# Reshaping a minibinder for a Nocardia protein

Our target was a putative DNA processing protein from Nocardia, or possibly one domain of it.

Here is its sequence: MGDPGPRRPLLSRCGRYPARRSGPRRGRRHPRPRHSRLSGARRSRPRRRRPHRCPADHPRGPRVARRLTEFEDPGTNRFGPVALWARGAGPLDTLAHRGVAVVGARACTEHGYTATRDLAETAAGQGWTIVTGGAYGIDTAAVEGALAVDGSAVVVTAGGLRHAYPATNGDIFEQITRRGLLVSEYPPSDRPTRDRFLHRNRIVAALGAGMVVPEAGIRSGTLNAVDWANRLNRPVSALPTPTPTAPAWAGCAAMVDNGHAQLATDTGQLLAALATAG

And here is the 91-residue minibinder we started from: MSDDKYYLEDPLPFEKDGKTVYQVDVILDGKKYELLDSDGAIKFIELLGDILKIKYNDGTEIIVDRSKFKTPEEFIEEVKKQMEEYKRKRR

This is the structural model for those sequences.
Amino acid sequence: MGDPGPRRPLLSRCGRYPARRSGPRRGRRHPRPRHSRLSGARRSRPRRRRPHRCPADHPRGPRVARRLTEFEDPGTNRFGPVALWARGAGPLDTLAHRGVAVVGARACTEHGYTATRDLAETAAGQGWTIVTGGAYGIDTAAVEGALAVDGSAVVVTAGGLRHAYPATNGDIFEQITRRGLLVSEYPPSDRPTRDRFLHRNRIVAALGAGMVVPEAGIRSGTLNAVDWANRLNRPVSALPTPTPTAPAWAGCAAMVDNGHAQLATDTGQLLAALATAG
Amino acid sequence: MSDDKYYLEDPLPFEKDGKTVYQVDVILDGKKYELLDSDGAIKFIELLGDILKIKYNDGTEIIVDRSKFKTPEEFIEEVKKQMEEYKRKRR
């Protein structure tokens, strides 16, 4: 989150306690579905009484999620986030400790949607936090699976938290804030752009102990997230499909063929492997 | 291996006129046709073989068989027609 320029460098919104954030983490949090705010008149809207003060984890501070410090290694050291705005129930480090990233097609098949929801339901039921971008399709299925068991999710948005996208996921995003977080690298009023959708994938990849790709086509933007997971040495798993020659799964087939992912045929074994890795 | 003659591409969403636009590109024998869901109502969309299926968040389904049309354009126009009918009924 850097200096927002002319108005509110304090716009890191950041938790229960405003000055930065929730202050020193005391291991407590209040589920406050709030928007970050503060600098400049941009927050002059009445909705700004709407809470926007969410904990923000500084990537390099003592409360940064351990997984984000891996952007400080050679080969990735210039791509780490400076700061994150957050809304919901943290802390992010605790959520990400047992995080599993789920990414995949926006134009997903019915099988892909159902398999993703079932995977996420199982994982969240075992205490894993679902980490995703919150997009249509696979991402939404993963969040629904977590919510179905009152589990936790972290959604990394490509724009500011005042304008979390897609707008049709607004109700789901509010539900997430009860036991999880919406996080963004961007100031609250920023809108998403195509480049930001891709750039946000690095954070999704970093916050998980591993990544699951239930379904992706050969030219899917999901492959960008997989590339980040590989660069960060996160294990990547594709899920099986009854139609392995279908184009909707061709990206997963390619990942498995070129060694960028392994085919996971058992969710329990996948999750157990992630637990022992980290 | 996948058959790359008839498939969907999963492009990134973008914002237009204050709304997130969900675009799905249907590739038919090397030509690209755009389907737009500016309302964000699609739960999933698939093209398996000749069957295009759209499921909406409210459970409504659109199913169109590409093989019943002589040209890709006729197929795509029928899909668009049914998507517009869904939008109209929903308002």
């Amino acid at each position: 989150m850097g200096d927002p320029g002319p108005r509110r460098p304090l716009l890191s919104r950041c938790g229960r306690y405003p000055a930065r954030r929730s202050g020193p983490r005391r291991g407590r949090r209040h589920p406050r579905p709030r928007h970050s705010r503060l600098s400049g008149a941009r927050r002059s809207r009445p909705r700004r009484r709407r809470p926007h003060r969410c904990p923000a984890d500084h990537p390099r501070g003592p409360r940064v999620a351990r997984r984000l410090t891996e952007f400080e290694d050679p080969g990735t050291n210039r791509f780490g986030p400076v700061a994150l705005w957050a809304r919901g129930a943290g802390p992010l480090d605790t959520l990400a400790h047992r995080g599993v990233a789920v990414v995949g097609a926006r134009a997903c098949t019915e099988h892909g949607y159902t398999a993703t929801r079932d995977l996420a339901e199982t994982a969240a039921g075992q205490g894993w936090t679902i980490v995703t971008g919150g997009a249509y399709g696979i991402d939404t299925a993963a969040v629904e699976g977590a919510l179905a068991v009152d589990g936790s999710a972290v959604v990394v948005t490509a724009g500011g938290l005042r304008h979390a996208y897609p707008a049709t996921n607004g109700d789901i995003f509010e539900q997430i804030t009860r036991r999880g977080l919406l996080v963004s690298e961007y100031p609250p009023s920023d809108r998403p752009t195509r480049d930001r959708f891709l750039h946000r994938n690095r954070i999704v990849a970093a916050l998980g102990a591993g990544m699951v790709v239930p379904e992706a086509g050969i030219r899917s933007g999901t492959l960008n997230a997989v590339d980040w997971a590989n660069r960060l040495n996160r294990p990547v798993s594709a899920l099986p499909t009854p139609t392995p020659t279908a184009p909707a799964w061709a990206g997963c087939a390619a990942m498995v063929d070129n060694g960028h992912a392994q085919l996971a045929t058992d969710t329990g074994q996948l999750l157990a492997a992630l637990a022992t890795a980290g | 291996m996948s058959d790359d003659k008839y498939y969907l591409e999963d492009p990134l969403p973008f914002e237009k006129d204050g709304k997130t636009v969900y675009q799905v590109d249907v590739i038919l024998d090397g030509k690209k046709y755009e389907l737009l869901d500016s309302d964000g109502a699609i739960k999933f969309i698939e093209l398996l073989g000749d069957i295009l299926k759209i499921k909406y968040n409210d459970g409504t389904e659109i199913i169109v068989d590409r093989s019943k049309f002589k040209t890709p354009e006729e197929f795509i126009e029928e899909v668009k027609k049914q998507m517009e009918e869904y939008k109209r009924k929903r308002r």

The site centred on a target loop, R106 to T109, and the helix carrying E110 and Y113, with R194, F197, L198 and R219 extending the surface. Every structure and binding effect here, however plausible, was computed rather than measured. A script chose the swaps, and each trial was compared with the best design so far, which I'll call the template.

## Trial 1: E46R

Binder E46, on strand 5, rested against target T109 and hydrogen-bonded to the backbone of E110, close to that residue's negative charge. Applied to this binder, E46R was predicted to be highly detrimental. No reliable pose emerged. A positive charge looked attractive here, but the backbone bond probably mattered more.

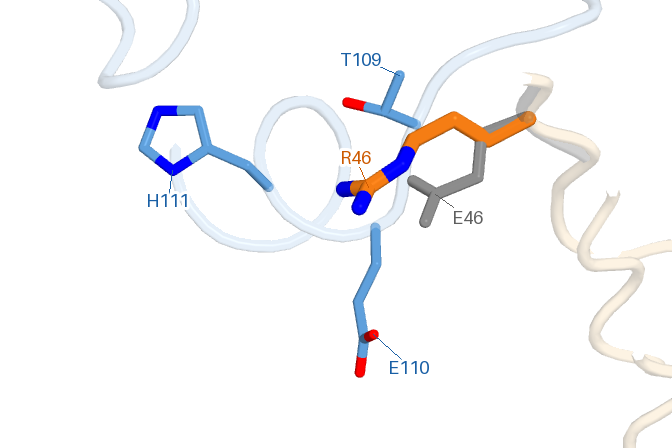
E46R laid onto the template's pose, with the old side chain gray, the new one orange, and target T109, E110 and H111 blue. In every panel, a dashed line is a polar contact in that particular model; the description keeps to bonds found in a majority of the models.

## Trial 2: E9F

On binder strand 1, E9 formed a salt bridge with target R219. Predicted binding after E9F deteriorated sharply, and the binder could not be placed with confidence. Phenylalanine has no charge to pair with arginine, which likely explained the loss.

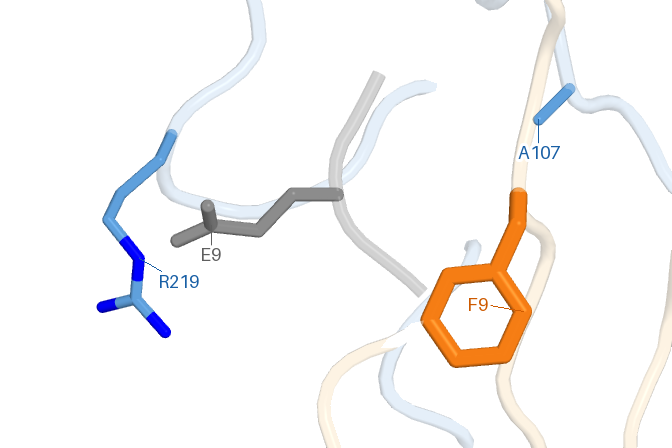
E9F overlaid on the template's pose, with target A107 and R219.

## Trial 3: F44L

The ring of binder F44, on strand 5, lay across target C108, T109 and E110. Modelled with the target, the F44L variant seemed a much weaker binder. Its pose was uncertain, but leucine, though also hydrophobic, presumably could not cover that stretch as a broad ring did.

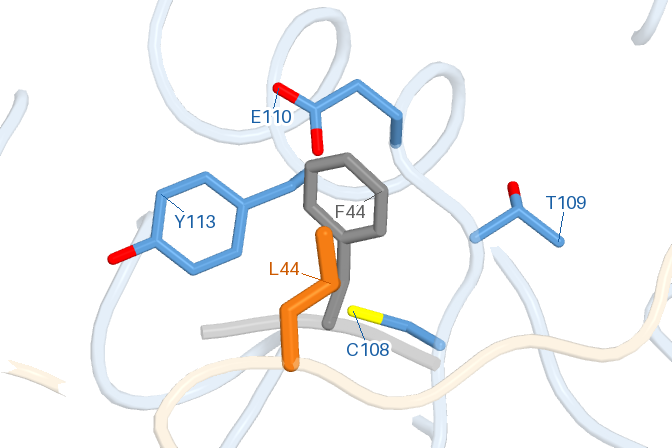
F44L with target C108, T109, E110 and Y113.

## Trial 4: E15F/D39S/K43Y/E46H

Binder E15 and D39 only grazed target R191 and T168, respectively. Binder K43 leaned on target Y113 near the like-charged R117, and E46 held its backbone bond. The variant was predicted to bind far worse, with no dependable pose. Disturbing strand 5 was a plausible cause, though no single swap could be blamed.

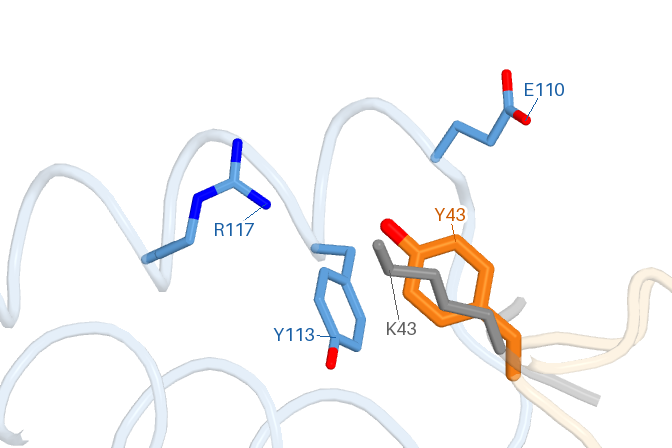
K43Y with target E110, Y113 and R117.

## Trial 5: D3E/Y7W/D39N/K53N

Binder Y7 hydrogen-bonded to target R219 and sat against P247, while binder K53 formed a salt bridge with target E110. The binder's D3 and D39 made only glancing contacts. Placed in the template, these swaps shifted computed binding unfavorably and left the pose unresolved. Losing the tyrosine hydroxyl, the lysine charge or both may have been responsible.

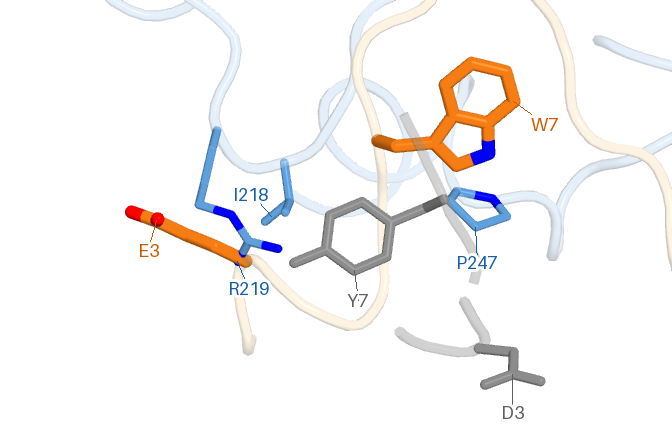
Y7W and D3E laid onto the template's pose, with target I218, R219 and P247.

## Trial 6: E46L

Here binder E46, beside target T109 and E110, became an uncharged residue. E46L was predicted to be very harmful to binding, and gave no trustworthy pose. Leucine removed the like-charge pairing, but its side chain, like arginine's, cannot accept a backbone hydrogen bond. That shared shortcoming could explain both results.

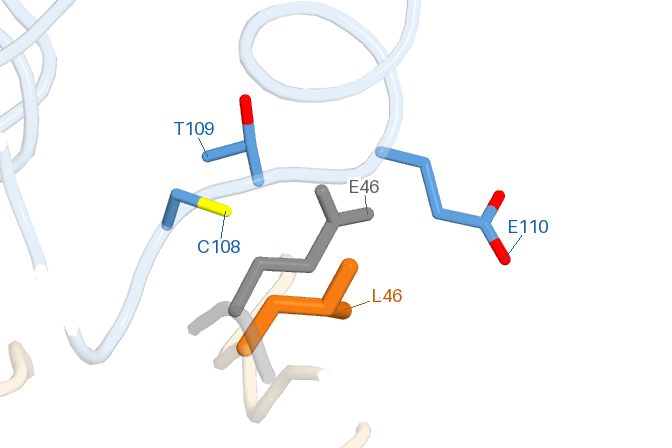
E46L with target C108, T109 and E110.

## Trial 7: K55N

Binder K55, on strand 6, just brushed target E110. Modelled binding after K55N deteriorated, and the pose became uncertain. So faint a contact did not explain this, although longer-range attraction to the glutamate may have contributed.

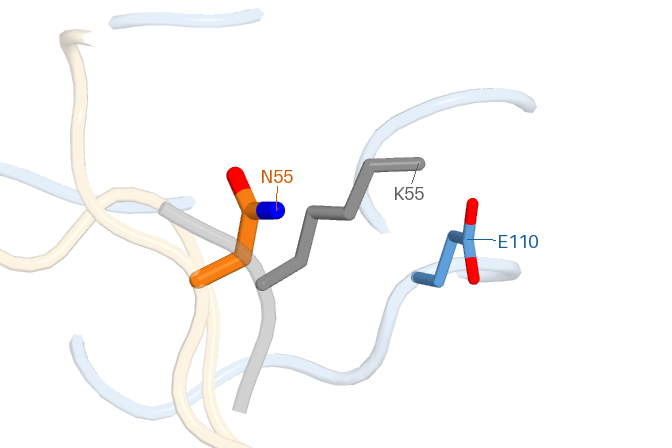
K55N with target E110.

## Trial 8: S2R/L12I/E15P/K43H

Binder L12 nestled against target R194 and L198, and binder K43 against target Y113, while S2 and E15 hardly reached the target. In the modelled complex, this variant appeared far weaker, with no settled pose. Proline may have distorted binder strand 2, or the packing at 12 or 43 may have suffered.

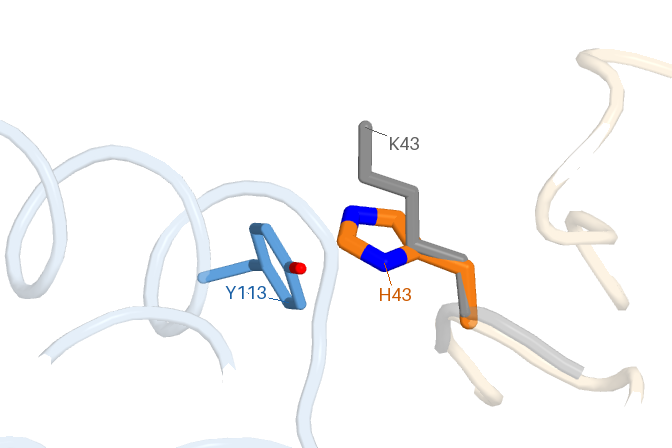
K43H overlaid on the template's pose, with target Y113.

## Trial 9: I45V

Binder I45, on strand 5, touched target A107 and shared a backbone-to-backbone hydrogen bond with C108. The I45V variant was predicted to bind much worse. There was no reliable pose to inspect, but losing even one carbon may have loosened the packing that supported that bond.

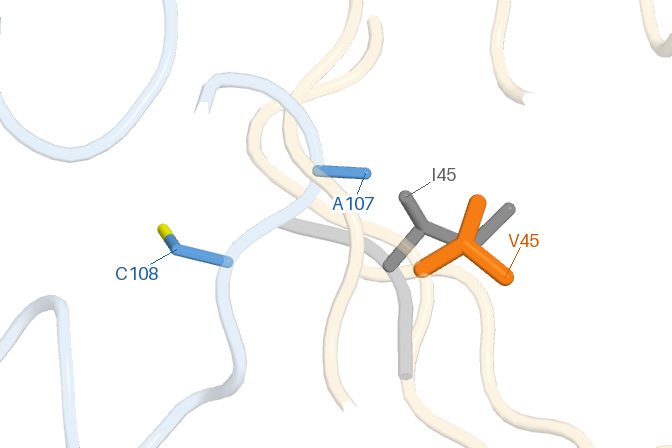
I45V laid onto the template's pose, with target A107 and C108.

## Trial 10: D37N

D37 sat in a binder loop, without any lasting target contact. Placed in the template, D37N shifted predicted binding very favorably. The new asparagine only skimmed target Y136, too little to explain the gain. Perhaps a neutral amide was easier than a carboxylate to shield from water at the interface's edge. This variant became the template.

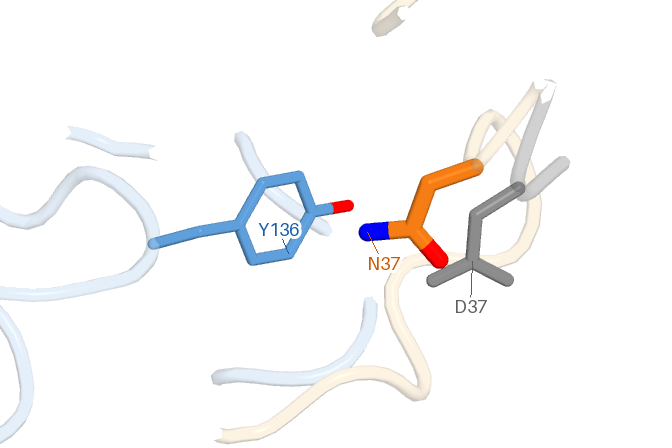
D37N with target Y136.

## Trial 11: D4E/D10M/L12V/K43D

Binder D10 hydrogen-bonded to the backbone of target R106 and A107, and binder L12 met target R194, L198 and G221. The binder's K43 lay on target Y113, and its D4 grazed P247. Together, the swaps were predicted to be strongly detrimental, leaving no credible pose. Methionine could not replace aspartate's hydrogen bonding, one of several possible causes.

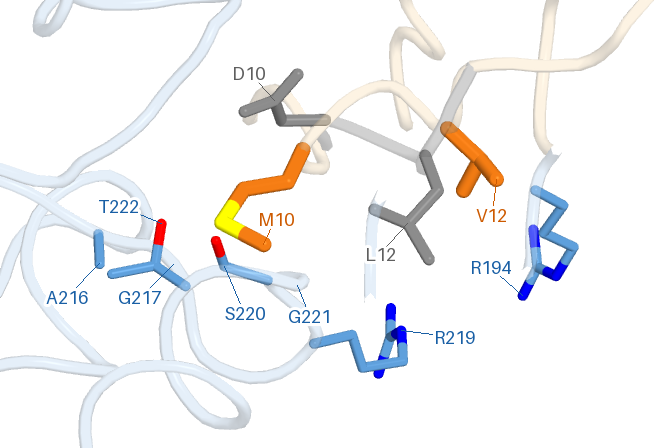
D10M and L12V overlaid on the template's pose, with target residues including R194, R219 and G221.

## Trial 12: D4E/Y7R/P13A/E15K

Binder Y7 rested on target P247, and binder P13 on target R106 and F197, while D4 and E15 made marginal contacts. Computed binding after these swaps fell steeply, and the pose was unresolved. The loss of two packing rings, or added positive charge facing an arginine-rich site, could have been the reason.

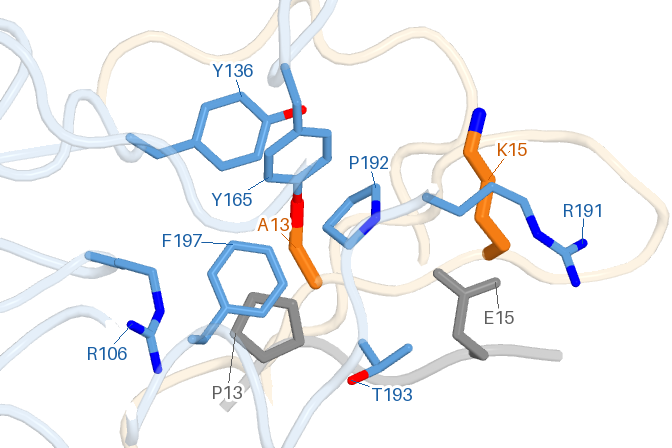
P13A and E15K with target residues including R106, R191, P192 and F197.

## Trial 13: E46L

This swap returned on the template carrying N37, where binder E46 still met target T109 and the E110 backbone. Modelled in complex, the variant seemed a far weaker binder, again without a dependable pose. The gain at position 37 apparently had not made the glutamate dispensable.

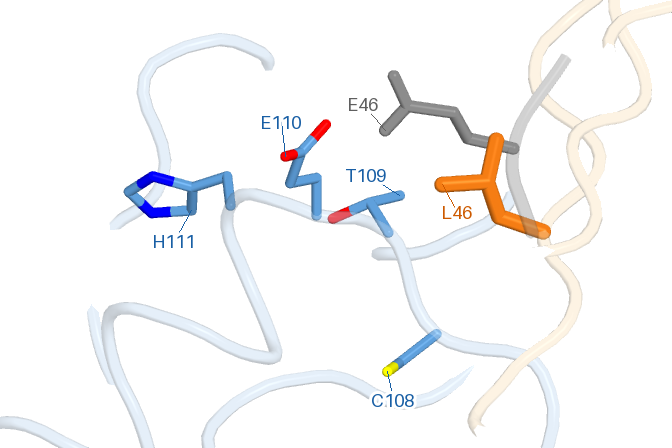
E46L with target C108, T109, E110 and H111.

## Trial 14: K43V

Binder K43, lying against target Y113, now changed on its own. The K43V variant was predicted to bind far worse. Valine still touched Y113, so that contact alone was not enough. Lysine's reach or charge probably mattered, perhaps because target E144 was nearby.

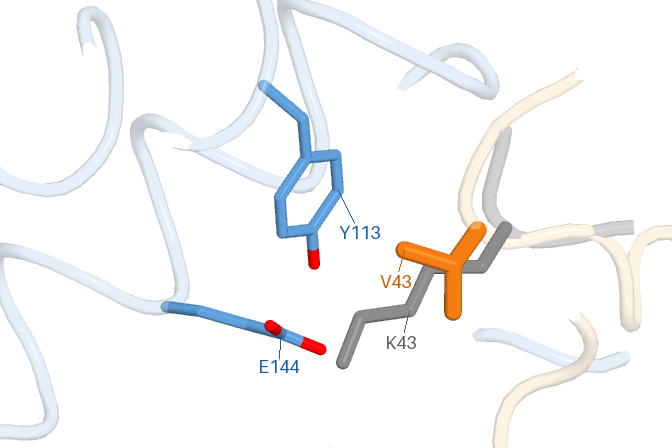
K43V with target Y113 and E144.

## Trial 15: K16Q

Binder K16, on strand 2, had no consistent partner on the target. Placed in the template, K16Q left predicted binding about where it was. Glutamine found no partner either, which likely explained the indifference, and the swap was not kept.

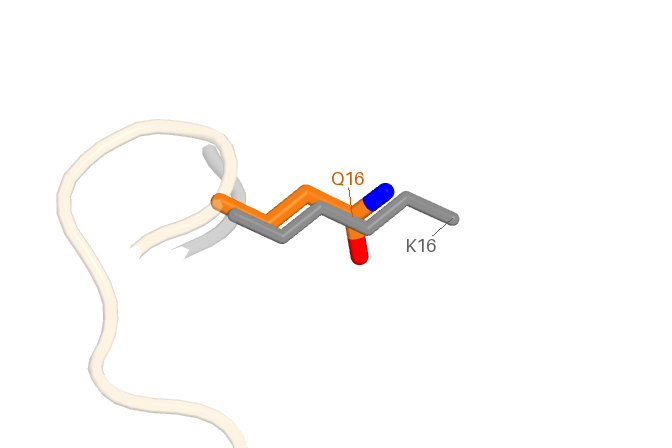
K16Q, with no target residue close enough to draw.

## Trial 16: P11K/F14Y/K16Q/D50N

Binder P11 and D50 lay in loops, and F14 and K16 on strand 2, none in steady touch with the target. Applied together, the swaps were predicted to be highly beneficial, and all were kept.

K11 and Y14 merely brushed target R194, while Q16 and N50 still had no partner. Elsewhere, though, binder E15 gained a salt bridge to target R191, and binder T20 traded packing on Y165 for a hydrogen bond to that arginine. Binder Y22 shifted its packing from target R106 to P166. The swaps may therefore have worked by repositioning their neighbors. None could be credited individually, and K16Q alone had been neutral.

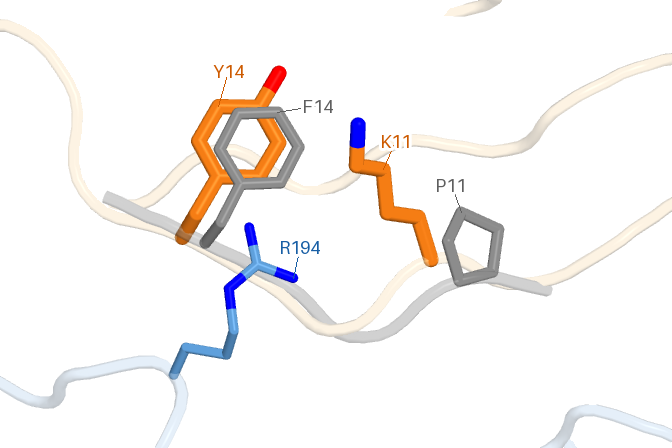
P11K and F14Y with target R194.

## What the target wanted

The best design overall carried P11K/F14Y/K16Q/D37N/D50N, and was predicted to bind far better than the start, with a confidently modelled interface.

Here is its sequence: MSDDKYYLEDKLPYEQDGKTVYQVDVILDGKKYELLNSDGAIKFIELLGNILKIKYNDGTEIIVDRSKFKTPEEFIEEVKKQMEEYKRKRR

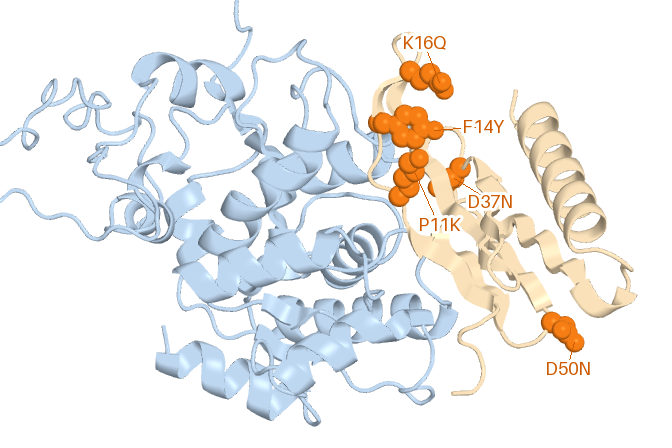
The whole final complex, with the target pale blue, the binder pale orange and side chains that differ from the start as orange spheres.

So what did the predictions favor? Above all, they favored a close fit along the target's R106 to E110 stretch. On the binder, that meant an aromatic ring at 44, isoleucine's full bulk at 45, and a hydrogen-bond-accepting glutamate at 46, despite the neighboring negative charge. They also favored an acid at 9 for target R219, and lysines at 55 and 43, the latter forming a salt bridge with target E144 in the final model.

Other binder positions were supported only by contacts or combined swaps: D10 bonding to the target backbone, Y7, L12, P13 and Y22 supplying packing, K53 pairing with target E110, and E15 and T20 holding target R191.

The predicted gains came from positions that had lacked steady contacts, most clearly a neutral amide at 37. The models thus favored working at the margins, and avoiding swaps that shrink the packed side chains, break salt bridges, or give up a backbone hydrogen bond to relieve an apparent charge clash.